Target, a DUF2007 domain-containing protein from an Armatimonadota bacterium: MDMRWYILGERERQRIGQFVAVAAAYDDMTATLVRDHLLQNGIDAAFPPVFTLYWSKPTRIWVHADDEAEALRLLEELRARWVSN

Starting antibody Fv: VH: QVQLKESGPGLVAPSQSLSITCTVSGFSSSFYEDHWVRQPPGKGLEWLGVISFFEEKVYNSALMSRLSINRDNSKSQVFLKLNSLQTDDTAIYYCARVESSLYSYLGYWGQGTLVTVSA VL: DIQMTQSPASLSASVGETVTITCRASENIRNYLAWYQHKQGKSPQLLVYNANNLAEGVPSRFSGSGSGTQFSLKINSLQPEDFGSYYCQHYFKPPGTFGGGTKLEIK

A model of the two together, with the target as the first chain:
Amino acid sequence: MDMRWYILGERERQRIGQFVAVAAAYDDMTATLVRDHLLQNGIDAAFPPVFTLYWSKPTRIWVHADDEAEALRLLEELRARWVSN
Amino acid sequence: QVQLKESGPGLVAPSQSLSITCTVSGFSSSFYEDHWVRQPPGKGLEWLGVISFFEEKVYNSALMSRLSINRDNSKSQVFLKLNSLQTDDTAIYYCARVESSLYSYLGYWGQGTLVTVSA
Amino acid sequence: DIQMTQSPASLSASVGETVTITCRASENIRNYLAWYQHKQGKSPQLLVYNANNLAEGVPSRFSGSGSGTQFSLKINSLQPEDFGSYYCQHYFKPPGTFGGGTKLEIK
Repeated sequence: MDMRWYILGERERQRIGQFVAVAAAYDDMTATLVRDHLLQNGIDAAFPPVFTLYWSKPTRIWVHADDEAEALRLLEELRARWVSN
Repeated sequence: QVQLKESGPGLVAPSQSLSITCTVSGFSSSFYEDHWVRQPPGKGLEWLGVISFFEEKVYNSALMSRLSINRDNSKSQVFLKLNSLQTDDTAIYYCARVESSLYSYLGYWGQGTLVTVSA
Repeated sequence: DIQMTQSPASLSASVGETVTITCRASENIRNYLAWYQHKQGKSPQLLVYNANNLAEGVPSRFSGSGSGTQFSLKINSLQPEDFGSYYCQHYFKPPGTFGGGTKLEIK
């Protein structure tokens, strides 16, 4: 069981309107760290609101579709730092 | 600074429809969730409904047959419509926006607009 | 829908007293509970979020506690500006219902 986070593969990147899911996390602290990494690097990012039909575990992190490529690059950098001990 | 302002009709006759516009300024995120809340005279706060940034809508079950919420992102506006008005729909109507993107507590509130339903 | 039962419905107190308002949820809502202050003629104002976190600018004489189904708002050393109405609200799942409110009046 993975209690951390992962980058969503192409077929897992759900799209709703102008937004796309790019990552998922299994706990609130990890989800917050992942979203904040995007925010600190200028990418607006959010969790699904509690009042959405899209609320699920693991928690998905959403960005604007125009930011998808840059978000994915930033997430790859974060993943590399995360596993480096 | 984030500001919300409701604009409504003031006085409306029974059986007609109510339309209220909430205009939002000063909010920089694309990820916003807007709620409608009302307070009848001498009574408490009553949650009416929500529209998410996915345009998904959830309504108070007691009102859902008469209620609709819509948004126009190009104008930064959220709309409340309530059909088949009765005198007990008289209330101050508020729009509110979620402060945190993780939790749906209401950190930003409009000033409220009084709507009186009277013959 | 989750029912929020708030008590007392009204409360009279003097400046300097300490008061406690309670809120009970009909099912487990973890810590997804907020408290609002609502003075007549004003907009509601967030006081506490996630059960025990003070919103920015809220005086430290306010405190929230509880989890699960039982929650409290405590106001130490009441000030004249604290009189008004208080509401709890959950945001655990739709719909996010309010408690019935507590009107806090000067004695």

The site centered on the target loop from D44 to L53, with neighboring strand residues F19 and W62. Initially, the heavy chain's CDR-H1 and CDR-H2 covered target F19, A46 and W62, CDR-H3 reached target D28 and R35, and both chains met target F51. Residues are numbered sequentially along each chain. The structures were modeled, so every binding effect below is a prediction.

## Trial 1

Heavy S104G and light F92L replaced a serine resting against target F51 and a phenylalanine grazing target V50. The pair was predicted to stabilize the complex and became the baseline. Both new residues only brushed target V50, while heavy S52 and V58 took over from heavy H35 against target F51. Smaller side chains may have let the target loop settle differently.

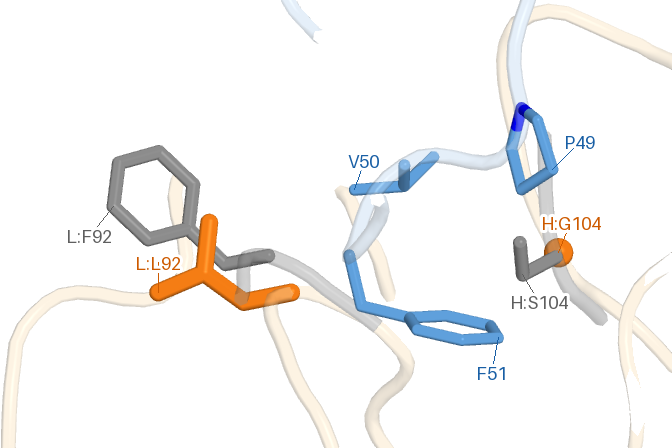
Heavy S104G and light F92L beside target P49, V50 and F51, with old side chains gray, new ones orange and target residues blue. Each close-up shows one of several predicted models, with close polar atoms joined by dashes; a bond that most other predictions lack is treated as absent in the text.

## Trial 2

Heavy S30E/F53Q changed two residues lying against target F19. The serine also formed a backbone hydrogen bond with target D44, and the phenylalanine touched target P49. A large destabilization was predicted, and no reliable pose emerged. Polar side chains probably suited this hydrophobic patch poorly, especially a glutamate near target D44.

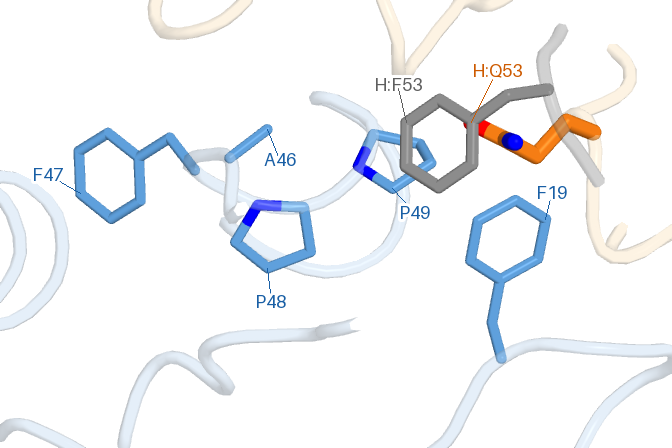
Heavy F53Q with target F19, A46, F47, P48 and P49.

## Trial 3

Heavy S29H/E56Q replaced a serine hydrogen-bonded to target D44 and a glutamate bonded to target T52 and the L53 backbone. This was predicted to destabilize the complex severely. The histidine kept its bond, but the glutamine merely skimmed target P49, and heavy F31 lost target W62. Losing the glutamate's bonds may have loosened the fit.

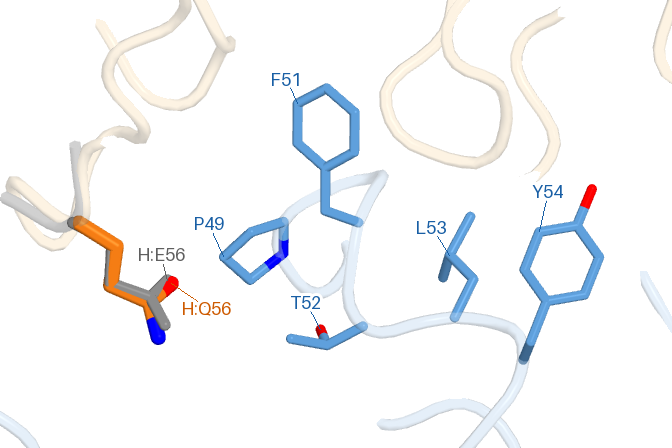
Heavy E56Q near target P49, F51, T52, L53 and Y54.

## Trial 4

Heavy F53L/S101R/G104E came with light P94A. Heavy F53 had touched target F19 and P49, light P94 met target F51, and the other two made only glancing contacts. The set was predicted to destabilize the complex. The leucine and alanine kept those partners, heavy E104 lay against target P49 and V50, and heavy R101 brushed target R35. Charges beside nonpolar residues or a like charge may have been costly.

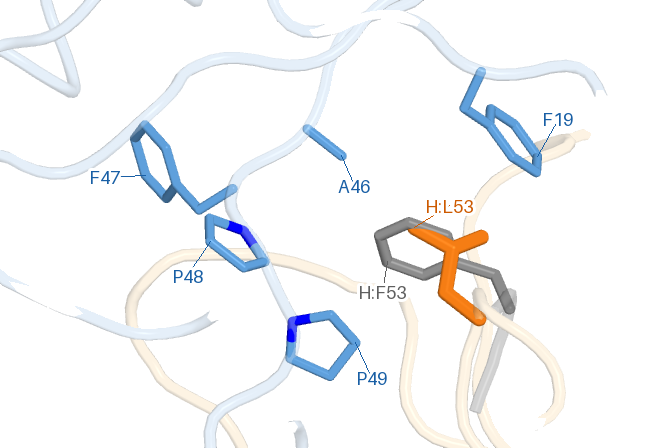
Heavy F53L with target F19, A46, F47, P48 and P49.

## Trial 5

In heavy S29R/F31V/E33M/S101V, the outgoing phenylalanine had nestled among target F19, D44, A45, A46, W62 and V63. Heavy S29 had bonded to target D44, E33 touched target F51, and S101 grazed target F47 and P48. The prediction was a much less stable complex, with no dependable placement. Valine probably could not fill the phenylalanine's pocket, although all four replacements may have contributed.

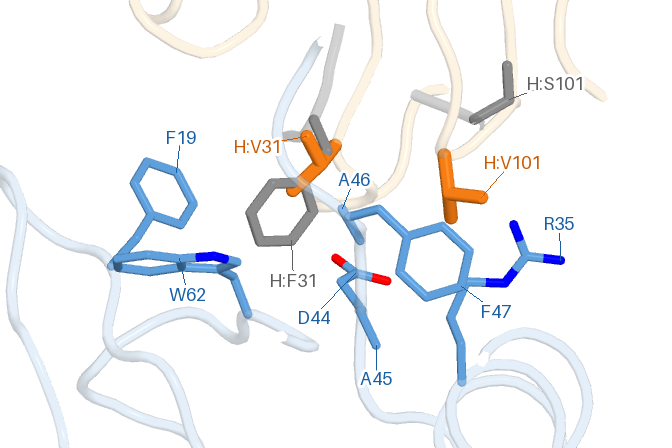
Heavy F31V/S101V near target F19, R35, D44, A46, F47 and W62.

## Trial 6

Heavy F54L/E99R accompanied light K93I/P94G. Heavy F54 had contacted target I16, F19, P49, Y54 and W62, and light P94 touched target F51. The other two lacked steady partners. Together the replacements were predicted to stabilize the complex, and all four entered the baseline.

Heavy R99 formed a salt bridge with target D44 and a hydrogen bond to the A45 backbone, despite lying near the positive target R35. Heavy L54 fitted against target I16, P48 and W62, and light I93 met target F51 as light G94 let go. Turning an unengaged acid into a partner for target D44 plausibly helped, though it was not tested alone.

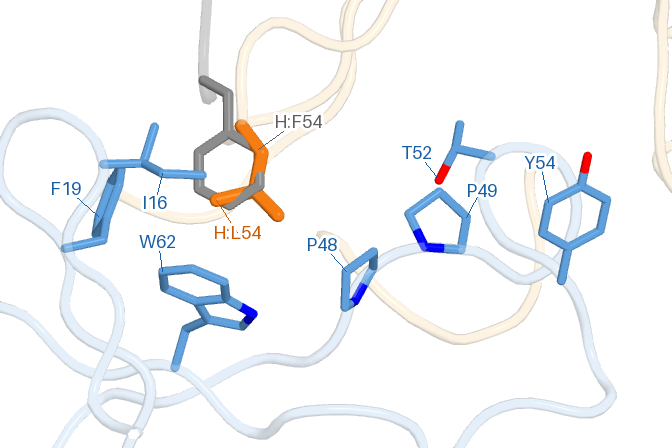
Heavy F54L among target I16, F19, P48, P49, Y54 and W62.

## Trial 7

Heavy F53M/S101L replaced a ring now spanning target F19, A46, F47, P48 and W62, and a serine with only faint contacts. The pair was predicted to destabilize the complex sharply. Methionine retained just target A46 and W62, the leucine met target A46 and P49, and heavy S29 lost its bond to target D44. A flexible chain apparently covered this surface less well than a flat ring.

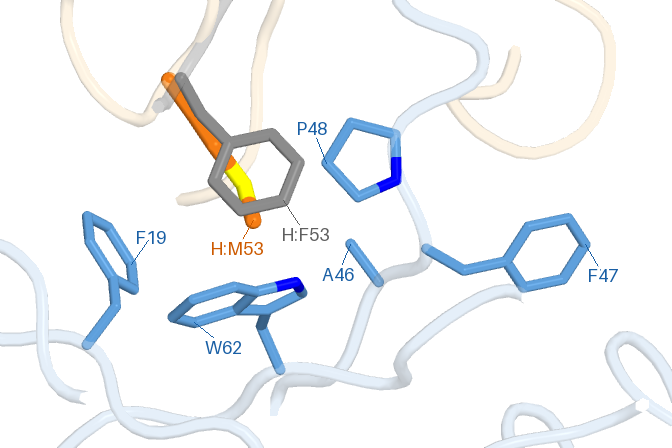
Heavy F53M with target F19, A46, F47, P48 and W62.

## Trial 8

Heavy S30L/F31L altered the serine against target F19 and the phenylalanine in the adjoining pocket. Predicted stability fell steeply. Heavy L30 added target H64, but L31 no longer reached target W62 or V63. This suggested that hydrophobicity without the ring's reach was insufficient.

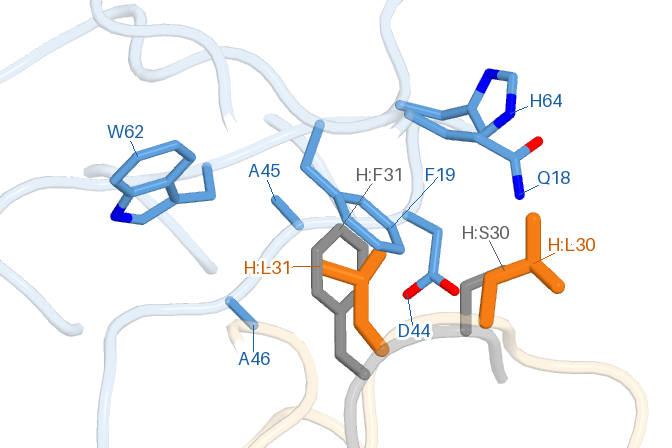
Heavy S30L/F31L near target F19, D44, A45, A46, W62 and H64.

## Trial 9

Heavy S30T/R99F joined light L92Y/I93K. Heavy S30 had touched target F19, heavy R99 held target D44 and A45, and the light residues met target F51, L92 only faintly. The combination was predicted to destabilize the complex. The threonine hydrogen-bonded to target H64 and the tyrosine reached target W55, but heavy F99 and light K93 found no steady partners. The lost salt bridge and packing likely outweighed the gains.

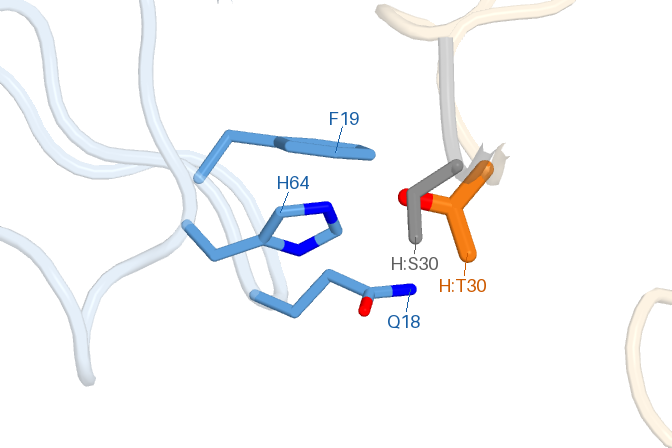
Heavy S30T beside target Q18, F19 and H64.

## Trial 10

Heavy F31M/F53V replaced two rings that shared target F19, A46 and W62. A major loss of stability was predicted, and the Fv had no well-defined pose. Removing both aromatics probably left too little to cover that patch.

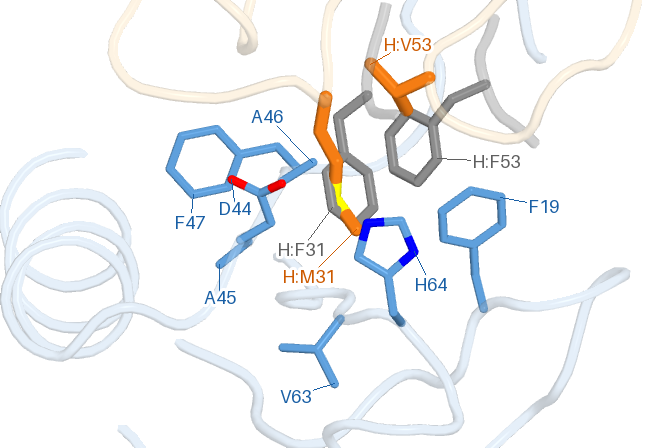
Heavy F31M/F53V near target F19, D44, A45, A46, F47 and V63.

## Trial 11

Light L92Y/G96R changed a leucine skimming target F51 and a glycine without steady contact. These replacements were predicted to stabilize the complex and were carried forward. Light R96 hydrogen-bonded to the target V50 backbone and lay against target F51, while light Y92 only grazed target V50. Light G94 gained a backbone bond with target F51, and heavy L102 and Y103 closed on target V50. The arginine seemed the likelier contributor, since it offered both a hydrogen-bond donor and a long stem for packing.

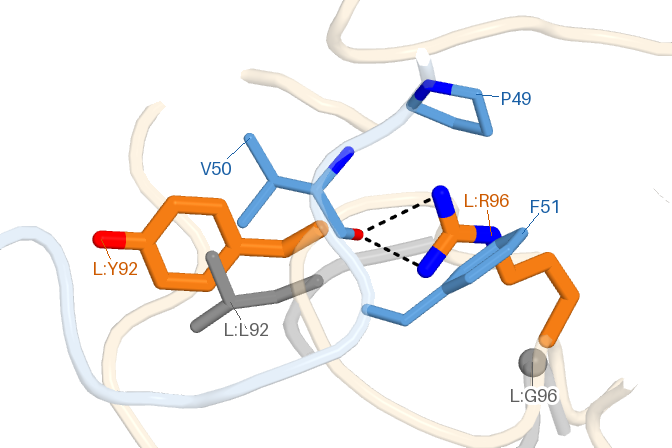
Light L92Y/G96R beside target P49, V50 and F51.

## Trial 12

Heavy E56T/R99T replaced a glutamate now against target F51 and the arginine bound to target D44 and A45. The complex was predicted to be greatly destabilized. Heavy T56 touched target F51 and T52, but T99 had no steady contact, and the backbone-to-backbone bonds with target V50 and F51 disappeared. Threonine, short and neutral, presumably could not stand in for the arginine.

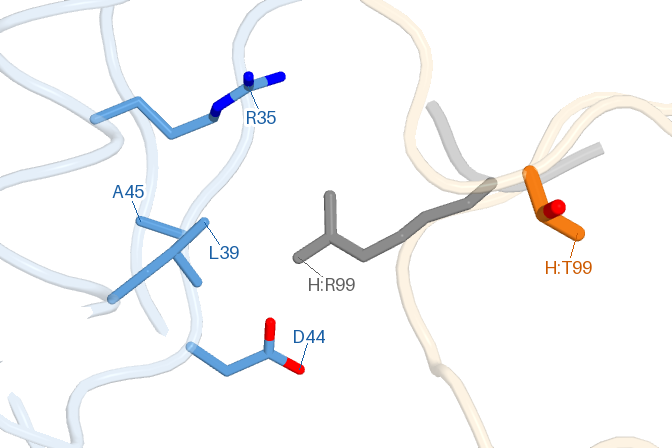
Heavy R99T near target R35, L39, D44 and A45.

## Trial 13

Heavy S29G/L54F was combined with light Y92A/R96H. Heavy S29 had bonded to target D44, and heavy L54 touched target I16, P48 and W62. Light Y92 had grazed target V50, whose backbone light R96 held. Modeling predicted a pronounced destabilization. The glycine and histidine lost those hydrogen bonds, and heavy R99 let go of target D44 and A45. Heavy F54 added target Y54, probably too little to offset the polar losses.

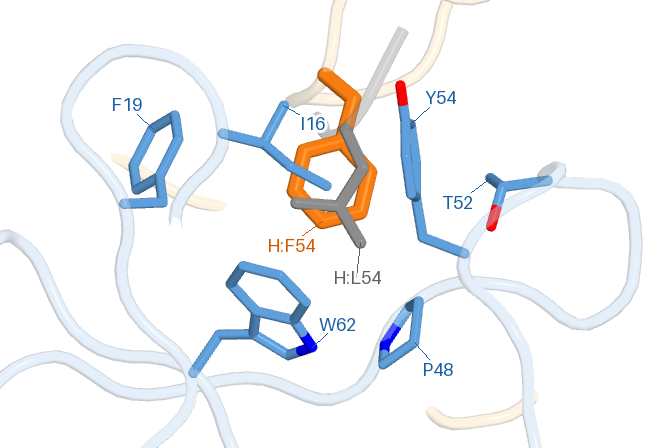
Heavy L54F among target I16, F19, P48, T52, Y54 and W62.

## Trial 14

Heavy L54F and light Y92N replaced the leucine against target I16, P48 and W62 and the tyrosine near target V50. This was predicted to destabilize the complex. The asparagine still brushed target V50, and the new ring added target F19 and Y54, but heavy F53 lost target A46, F47 and W62. The larger residue may have crowded its neighbor out.

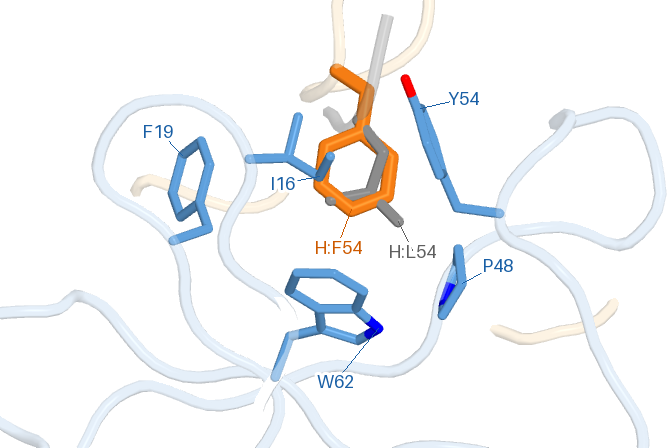
Heavy L54F with target I16, F19, P48, Y54 and W62.

## Trial 15

Heavy S30Y/F31N/E56A/R99F changed residues contacting, in order, target F19, the pocket beside W62, F51, and D44 with A45. The set was predicted to destabilize the complex drastically, leaving its arrangement uncertain. Giving up both the pocket ring and the salt bridge was a likely cause.

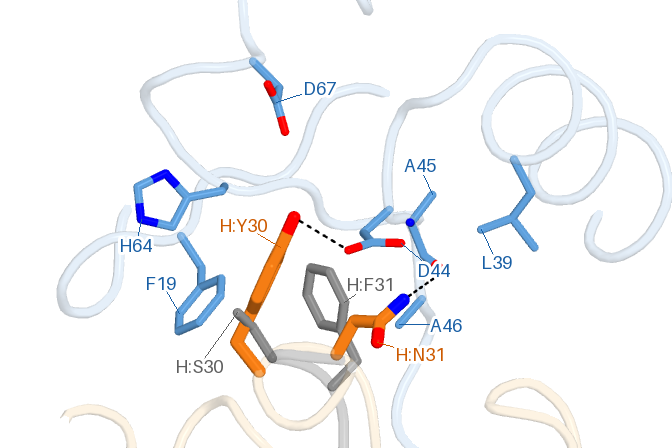
Heavy S30Y/F31N near target F19, L39, D44, A45, A46 and H64.

## Trial 16

Heavy F31D/L54W replaced the pocket phenylalanine and the leucine against target I16, P48 and W62. Far lower stability was predicted, without a trustworthy pose. Aspartate would bring negative charge into a largely nonpolar pocket beside target D44, and tryptophan may have been too bulky.

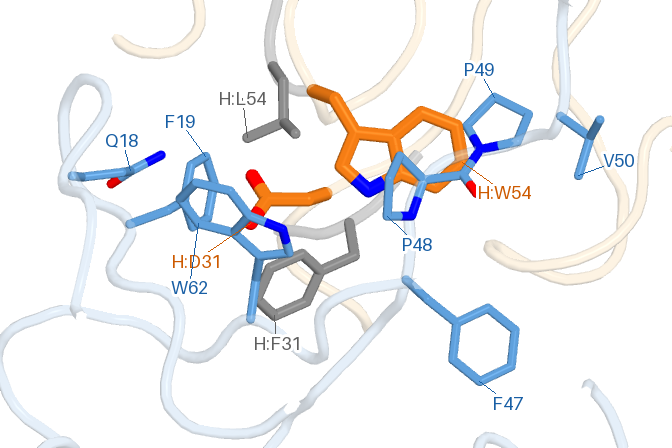
Heavy F31D/L54W overlaid on the baseline's pose, near target F19, F47, P48, P49 and W62.

## Trial 17

Heavy L54F/E56V/S101F came with light R30K. Heavy L54 had touched target I16, P48 and W62, and heavy E56 met target F51. Heavy S101 had skimmed target F47 to P49, and light R30 grazed target D28. The variant was predicted to destabilize the complex substantially, and no clear pose was found. Two added rings may have crowded target P48, but there were no contacts to confirm this.

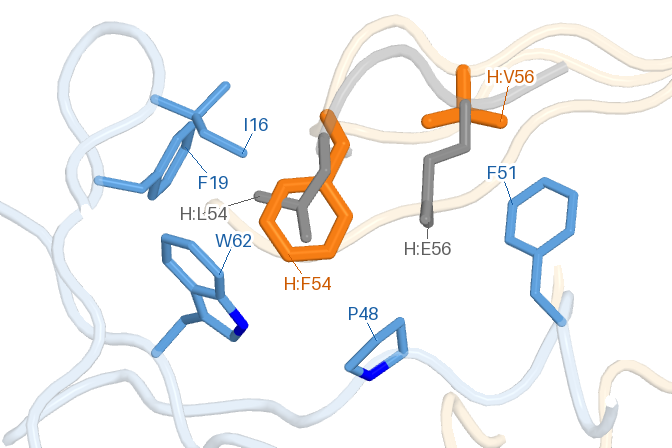
Heavy L54F/E56V near target I16, F19, P48, F51 and W62.

## Design and target preferences

The best design came from trial 11 and carried heavy F54L/E99R/S104G and light F92Y/K93I/P94G/G96R. It was predicted to form a far more stable complex than the start, with a confidently modeled interface.

Final Fv: VH: QVQLKESGPGLVAPSQSLSITCTVSGFSSSFYEDHWVRQPPGKGLEWLGVISFLEEKVYNSALMSRLSINRDNSKSQVFLKLNSLQTDDTAIYYCARVRSSLYGYLGYWGQGTLVTVSA VL: DIQMTQSPASLSASVGETVTITCRASENIRNYLAWYQHKQGKSPQLLVYNANNLAEGVPSRFSGSGSGTQFSLKINSLQPEDFGSYYCQHYYIGPRTFGGGTKLEIK

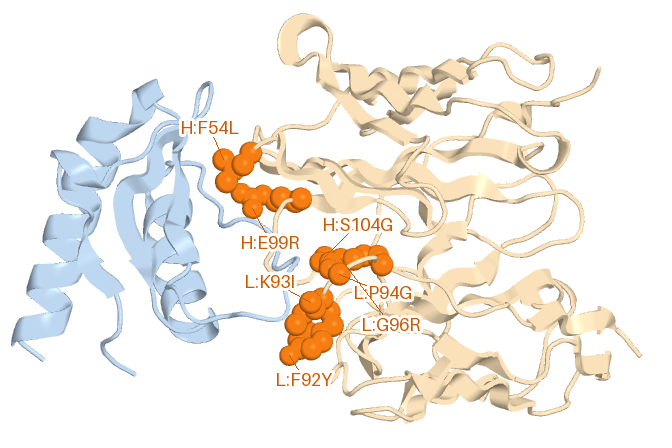
The whole final complex, with the target pale blue, the binder pale orange and side chains differing from the start as orange spheres.

The predictions favored phenylalanines at heavy 31 and 53 over the target patch of F19, A46 and W62, with a more compact leucine at heavy 54. They favored arginine at heavy 99 and a small hydrogen-bonding serine at heavy 29, both facing target D44. Target V50 and F51 were best served by nonpolar packing combined with backbone hydrogen bonds, from heavy L102 and light G94 and R96, while light I93 covered target T52 and L53.

The predictions disfavored replacing either phenylalanine, removing either arginine, enlarging heavy S30, S101 or L54, and changing heavy E56. Because replacements always came in groups, these preferences remained inferences. Added contacts repeatedly failed to compensate when the aromatic packing or the bonds to the target loop were lost.